Reading nanobody substitutions against a Selenomonas DUF2442 protein

The target is a DUF2442 domain-containing protein from Selenomonas.

Target sequence: MLSIKINKVIPMDDMKLLVFFENGSVKQFDVGALSKDCPEFEVLRDPAIFQCVEVEPGGYGIAWNDELDCSEGELWENSIDISSK

Starting nanobody, numbered sequentially rather than by an antibody scheme: EVQLVESGGGLVQPGGSLTLSCAASGSISGAELLAWYRQAPGKKRELVAGITNEDQTFYMDSVKGRFTISRDNAKNSVYLQMNSLRAEDTAVYYCTASVRNLGPRRYLKYWGQGTLVTVSS

This is the structural model for those sequences.
Amino acid sequence: MLSIKINKVIPMDDMKLLVFFENGSVKQFDVGALSKDCPEFEVLRDPAIFQCVEVEPGGYGIAWNDELDCSEGELWENSIDISSK
Amino acid sequence: EVQLVESGGGLVQPGGSLTLSCAASGSISGAELLAWYRQAPGKKRELVAGITNEDQTFYMDSVKGRFTISRDNAKNSVYLQMNSLRAEDTAVYYCTASVRNLGPRRYLKYWGQGTLVTVSS
């Protein structure tokens, strides 16, 4: 499966992310739902930490810090598509 | 600091249309995201539509095909055209701007006071 790079990530309310892919897709990812199954993500309930999210160099993932990241594939497969079409 | 003022809300029959306007008092030309949220009675606030600083738009499934977000940088304004309105669209609608900050709070989010849209026969 071809990897689709991430152009931009914007943190939103309720532990959600808007993820913009290079092919024009826009998806919403629910980190709050993820944290229920993955305890290591619970630290992201702190808005100061959650807001630190960046697209990793090369666009193959996002990261909040050195220990917490999420791949472009996970975001593509586990997000709700909200693109304009 | 940016102040946002919504207008255009009101009472409308199902199937009708309204245009919401949001005027900004400060510059929003660099805002990474301009968006509309809504909050219906007894429900949590939800994202409706957004437009980026690169003019990429997106819409939640419940409003796709019926709502159109746009902006006019010369008027420092953002708009939400709402067509084919339904009773479930009844809510207070809020304009927001998300501005990137270089300080410890990476994003600053500014909210308007809201404008009420009531869809009722």
């Amino acid at each position: 499966m071809l990897s689709i790079k991430i152009n931009k990530v914007i943190p939103m309310d309720d532990m959600k992310l808007l993820v913009f892919f290079e092919n024009g897709s826009v998806k919403q990812f629910d980190v709050g739902a993820l944290s229920k199954d993955c305890p290591e993500f619970e630290v992201l309930r702190d808005p100061a930490i959650f807001q630190c999210v960046e697209v990793e160099p090369g666009g193959y993932g996002i990261a909040w810090n050195d220990e917490l990241d999420c791949s472009e594939g996970e975001l593509w497969e586990n997000s709700i598509d909200i693109s304009s079409k | 600091e940016v102040q946002l003022v919504e207008s255009g809300g009101g009472l409308v029959q199902p199937g009708g249309s309204l245009t919401l306007s949001c005027a900004a008092s400060g510059s929003i030309s660099g805002a990474e995201l301009l968006a509309w949220y809504r909050q219906a009675p007894g429900k949590k606030r939800e994202l409706v539509a957004g437009i980026t600083n690169e003019d990429q738009t997106f819409y939640m499934d419940s409003v796709k095909g019926r709502f159109t977000i746009s902006r006019d940088n010369a008027k420092n304004s953002v708009y939400l055209q709402m067509n084919s309105l339904r009773a479930e669209d009844t809510a207070v609608y809020y304009c927001t701007a998300s501005v990137r900050n270089l300080g410890p709070r990476r994003y600053l989010k500014y909210w308007g006071q809201g404008t009420l849209v009531t869809v009722s026969s």

All structures and binding effects described here are computed predictions, and none has been measured in an experiment.

Problem: The substitution Y107W enlarges an aromatic side chain in the binder's CDR3, where the tyrosine rests against target P11. Is this mutant predicted to be less sticky toward the target?

Solution: No, it is predicted to be stickier, and it becomes the working design. The tryptophan keeps target P11 and also reaches I10, while binder T57 gains a hydrogen bond to target S84. The indole seems to suit this nonpolar stretch of strand, although the added contact need not be the reason.

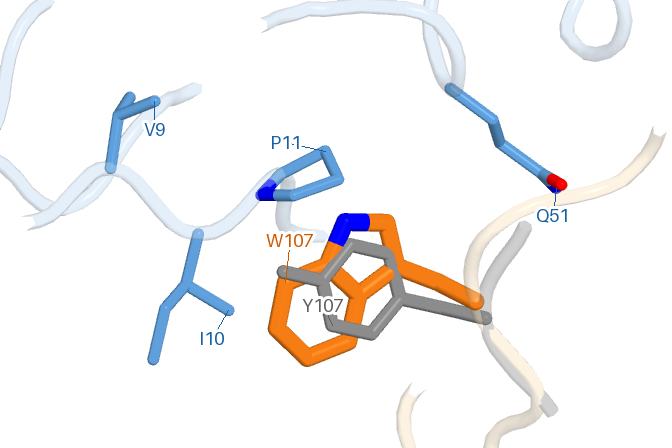
Y107W is shown near target V9, I10, P11 and Q51, with the old side chain gray, the new one orange and target residues blue. Each close-up shows one of several predicted models, with close polar atoms joined by dashes; only those that persist from model to model count as bonds in the text.

Problem: L33K puts a lysine in CDR1, replacing a leucine that lies against target I10 and M12. Is predicted binding lost?

Solution: Yes, predicted binding declines sharply, so L33 stays. The mutant cannot be placed on the target with confidence, leaving no new contacts to read. Burying a charge among hydrophobic side chains is the likely cost.

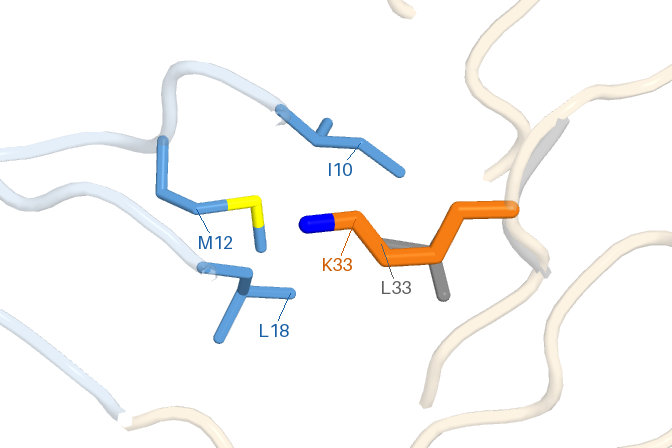
L33K is laid onto the earlier design's pose, beside target I10, M12 and L18.

Problem: Y59W changes a CDR2 tyrosine that touches target S84 and makes a backbone-to-backbone hydrogen bond with target I82. In which direction, if any, does modelled binding move?

Solution: Upward: modelled binding improves greatly, and Y59W joins the working design. The tryptophan lies along target S83, S84 and K85, and its backbone now pairs with S83. Binder T57 adds a backbone bond to target K85. The broad ring probably helps CDR2 settle alongside the target's terminal strand.

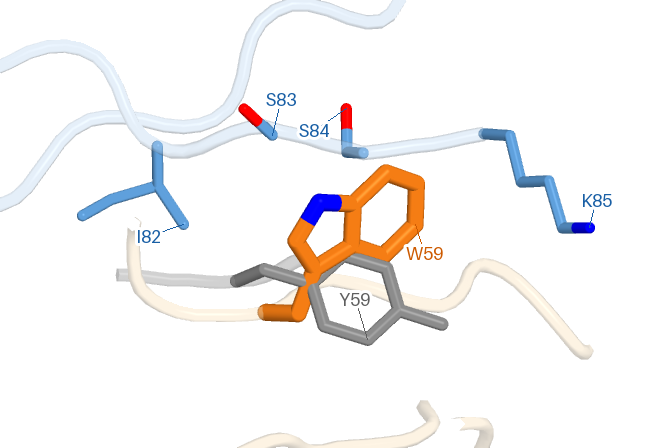
Y59W is shown with target I82, S83, S84 and K85.

Problem: W107H puts a smaller ring in CDR3. In the current model, the tryptophan touches target I10, P11 and Q51 and hydrogen-bonds to the backbones of Q51 and V53. Is the substitution tolerated without loss of predicted affinity?

Solution: Yes, predicted affinity is about the same, and without a gain the working design keeps W107. Histidine retains the contact with target P11 and the bond to V53. Both rings carry an NH donor that tyrosine lacks, which may matter more here than size.

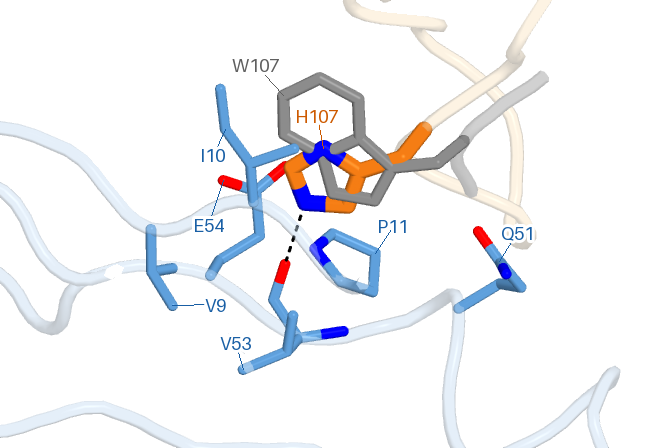
W107H is shown with target V9, I10, P11, Q51, V53 and E54.

Problem: T52L replaces a small CDR2 threonine, which sits against target F20, with a larger hydrophobic residue. Does the binder become less sticky in the prediction?

Solution: Yes, it is predicted to be less sticky, and T52 stays. Leucine touches target K8 as well as F20, but binder N53 loses its hydrogen bond to that lysine, and binder R100 now lies close to it. The lost bond and the meeting of positive charges probably outweigh the added packing.

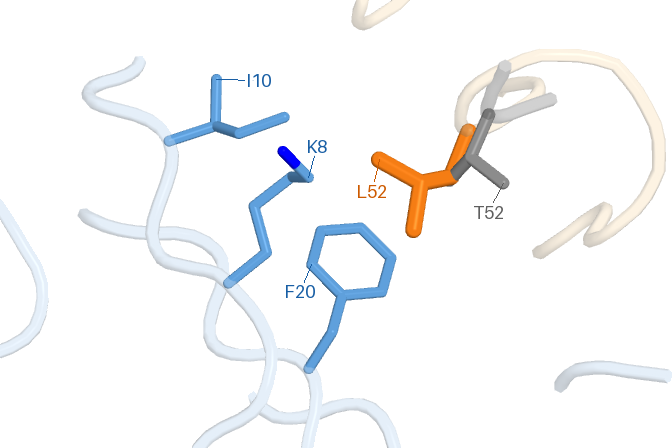
T52L is shown with target K8, I10 and F20.

Problem: T52Y gives the same binder position an aromatic ring, where threonine meets the ring of target F20. Is binding expected to be lost?

Solution: Yes, computed binding declines, and the substitution is dropped. Tyrosine reaches target K8, I10 and F20, yet K8 again loses its bond to binder N53 and ends up near binder R100. Since leucine and tyrosine cause the same disturbance, bulk is the likely culprit.

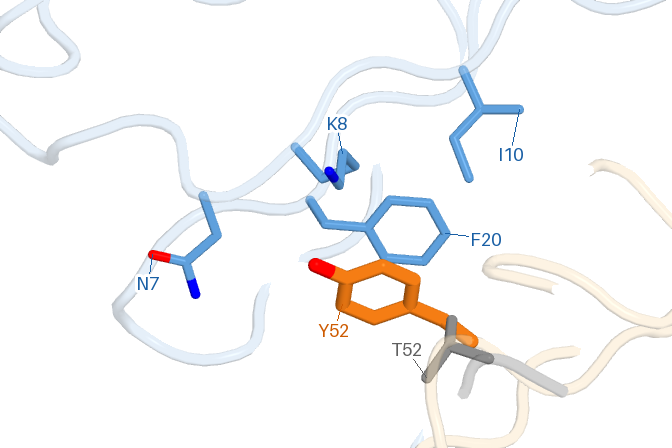
T52Y is shown with target N7, K8, I10 and F20.

Problem: W59Q puts a flexible, polar side chain in place of the CDR2 tryptophan that covers target S83, S84 and K85. Which way, if at all, does predicted binding shift?

Solution: Downward: predicted binding deteriorates, so W59 remains. Glutamine gives up that packing, and its backbone pairs with target I82 instead of S83. Binder T57 picks up hydrogen bonds to target S84, but these apparently cannot replace a broad, flat ring.

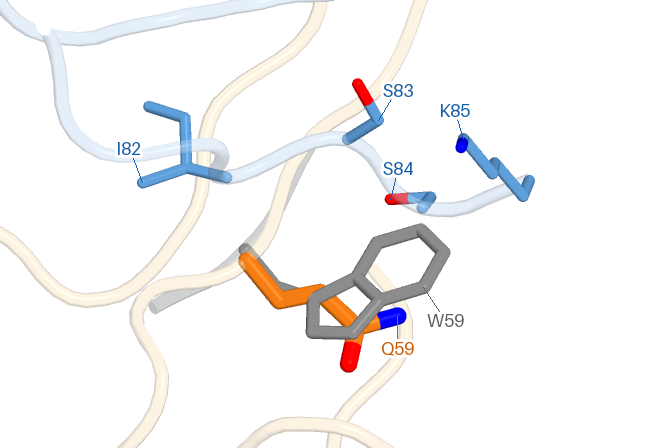
W59Q is shown with target I82, S83, S84 and K85.

Problem: W59T replaces the same tryptophan, along target S83 to K85, with threonine, a short residue common in strands. Is it tolerated without loss of modelled affinity?

Solution: No, modelled affinity falls, and the working design is unchanged. Threonine only grazes target I82 and S84, and the backbone bond to S83 disappears. It is probably too small to cover this part of the target.

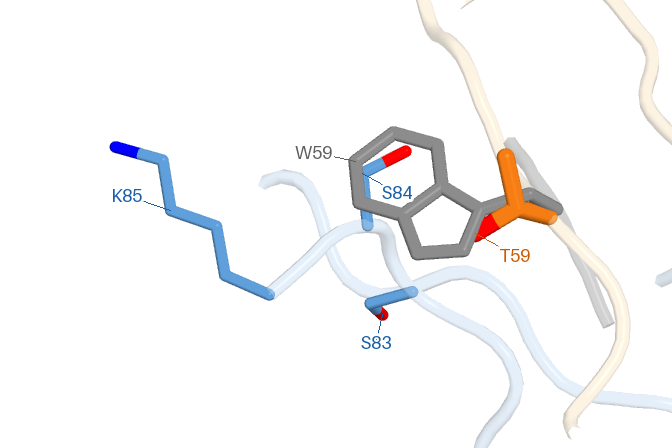
W59T is shown with target S83, S84 and K85.

Problem: L33I swaps the CDR1 leucine that contacts target I10 and M12 for its isomer. Would you expect the modelled binder to become less sticky?

Solution: Yes, it is modelled as less sticky, so leucine is kept. Isoleucine holds on to target I10 but trades M12 for F20, and binder K109 loses its salt bridge to target D13. Taken with the lysine mutant, this suggests that the site selects for shape as well as hydrophobicity.

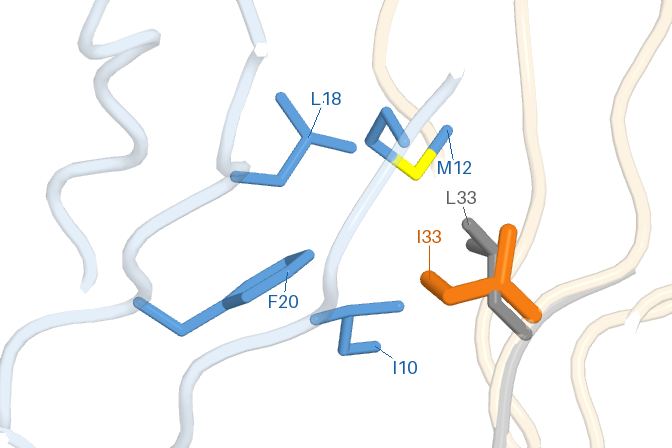
L33I is shown with target I10, M12, L18 and F20.

Problem: F58Y adds a hydroxyl to the CDR2 phenylalanine that nestles among target L18, F20, I82 and S84. Is computed binding lost?

Solution: Yes, computed binding declines steeply, and F58 stays. Tyrosine touches the same target residues, so its contacts do not explain the drop. One possibility is that the hydroxyl sheds water in a largely hydrophobic site without finding a hydrogen-bond partner.

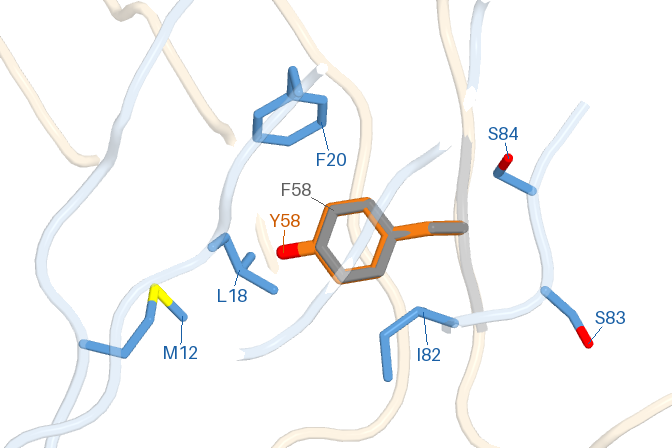
F58Y is shown with target M12, L18, F20, I82, S83 and S84.

Problem: R106S removes a long, charged CDR3 side chain that lightly brushes target Q51 and C52. What is the direction of any change in predicted binding?

Solution: There is no clear predicted change in either direction, and R106 is retained. Serine makes similarly faint contact with the same target residues, which suggests that this side chain contributes little.

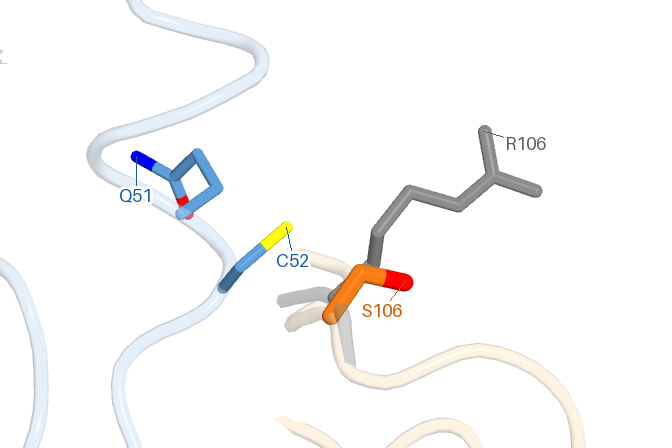
R106S is shown with target Q51 and C52.

Problem: R105N replaces a CDR3 arginine that lies against target E54 and forms a salt bridge with it. Is the substitution tolerated without loss of computed affinity?

Solution: Yes, computed affinity is roughly unchanged, and the working design keeps R105. Asparagine has no lasting contact with the target. The salt bridge seems to be worth little, as often happens when water can solvate both charges.

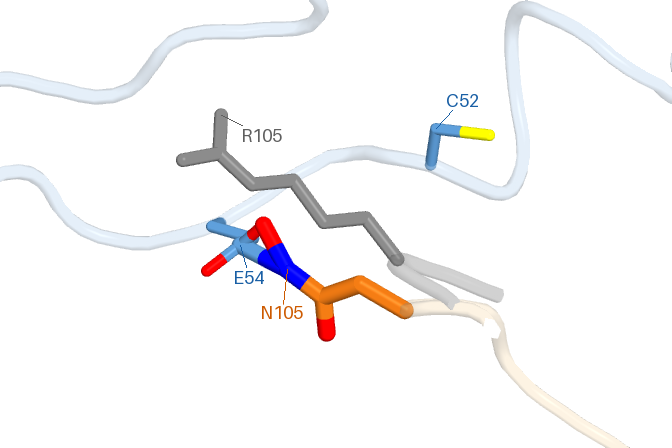
R105N is shown with target C52 and E54.

Problem: F58G removes the CDR2 ring that contacts target L18, F20, I82 and S84. Is this mutant predicted to be less sticky?

Solution: Yes, it is predicted to be far less sticky and is set aside. No reliable bound arrangement emerges. Glycine presumably leaves the hydrophobic patch uncovered and loosens the backbone. Together with F58Y, this points to a need for a large, wholly nonpolar side chain.

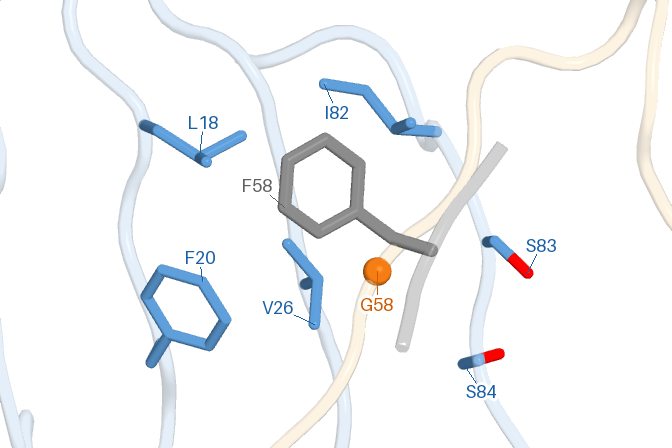
F58G is shown with target L18, F20, V26, I82, S83 and S84.

Problem: R100Y puts a neutral aromatic residue in CDR3, where the arginine forms a salt bridge with target E54. Is modelled binding lost?

Solution: No, modelled binding improves, and R100Y enters the working design. Tyrosine both hydrogen-bonds to target E54 and rests against it. It may succeed by giving the glutamate a polar partner and a packing surface, without the cost of stripping water from an arginine.

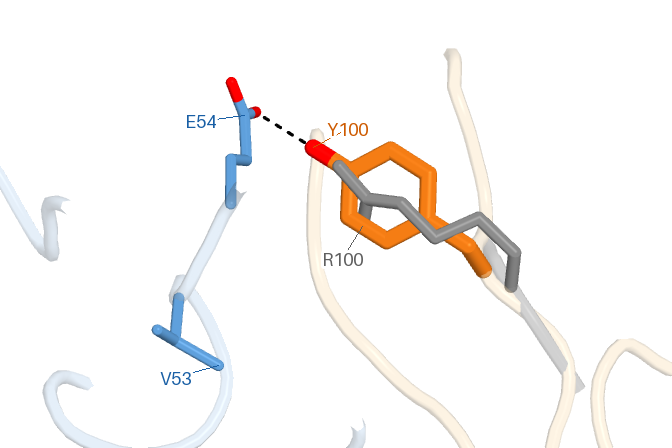
R100Y is shown with target V53 and E54.

Problem: K109M exchanges a CDR3 lysine, salt-bridged to target D13, for an uncharged chain of similar length. In which direction, if any, does computed binding go?

Solution: Upward: computed binding improves, and K109M is carried forward. Methionine settles against target M12. In the binder's framework, Y37 gains contact with target D13 and a hydrogen bond to its backbone, while L47 regains contact with target L18. Extending the hydrophobic contact appears to be worth more than the charge pair.

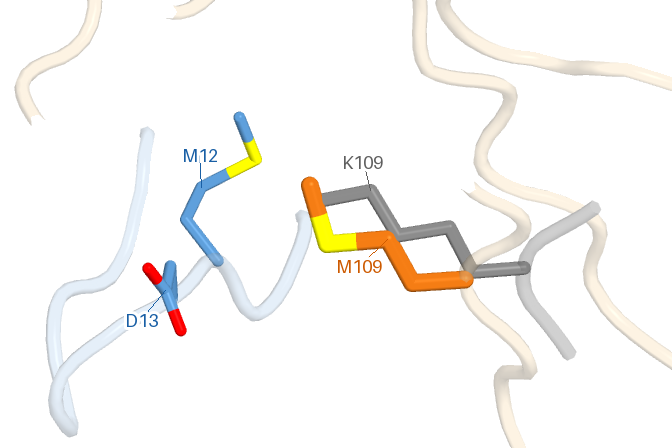
K109M is shown with target M12 and D13.

Problem: W59Y restores the starting CDR2 tyrosine, now with Y100 and M109 in the binder. The tryptophan it replaces spans target S83 to K85 and pairs with the S83 backbone. Is this tolerated without loss of predicted affinity?

Solution: No, predicted affinity drops, so W59 stays. Tyrosine makes only glancing contact with target I82 and S84, and binder T57 loses its backbone bond to target K85. An aromatic ring alone seems insufficient, and the larger surface of tryptophan probably makes the difference.

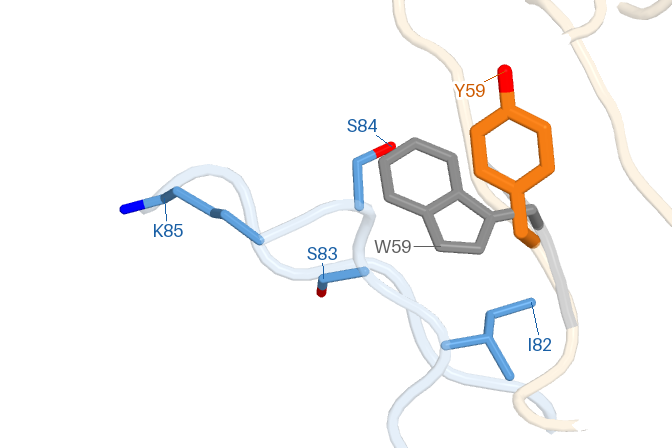
W59Y is shown with target I82, S83, S84 and K85.

The best design overall carries Y59W, R100Y, Y107W and K109M. It is predicted to bind far better than the start, and its interface is modelled with confidence.

Final sequence: EVQLVESGGGLVQPGGSLTLSCAASGSISGAELLAWYRQAPGKKRELVAGITNEDQTFWMDSVKGRFTISRDNAKNSVYLQMNSLRAEDTAVYYCTASVYNLGPRRWLMYWGQGTLVTVSS

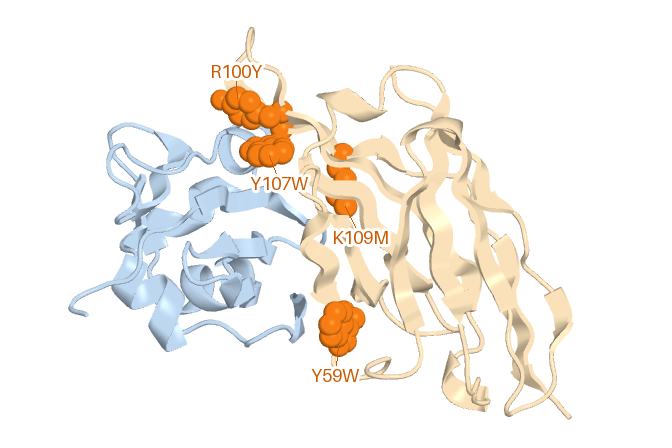
The whole final complex is shown with the target pale blue, the binder pale orange and the side chains that differ from the start as orange spheres.

Against this target, the predictions favor a binder that closely fits the hydrophobic surface formed by target I10, M12, L18, F20 and I82. That means leucine at binder position 33 and phenylalanine at 58, with methionine at 109 extending the contact at target M12. They also favor tryptophan at binder position 59, where CDR2 pairs with the target's terminal strand.

Elsewhere in the binder, the predictions favor a small residue such as threonine at 52, which leaves N53 bonded to target K8, and tyrosine at 100 against target E54. Binder position 107 does about equally well with tryptophan or histidine beside target P11, while the arginines at binder 105 and 106 each appear dispensable.

The changes to avoid in the binder, by these predictions, are a charge or altered branching at 33, extra bulk at 52, a hydroxyl or a missing ring at 58, and a smaller side chain at 59. Well-fitted packing appears to count for more than any of the salt bridges exchanged here.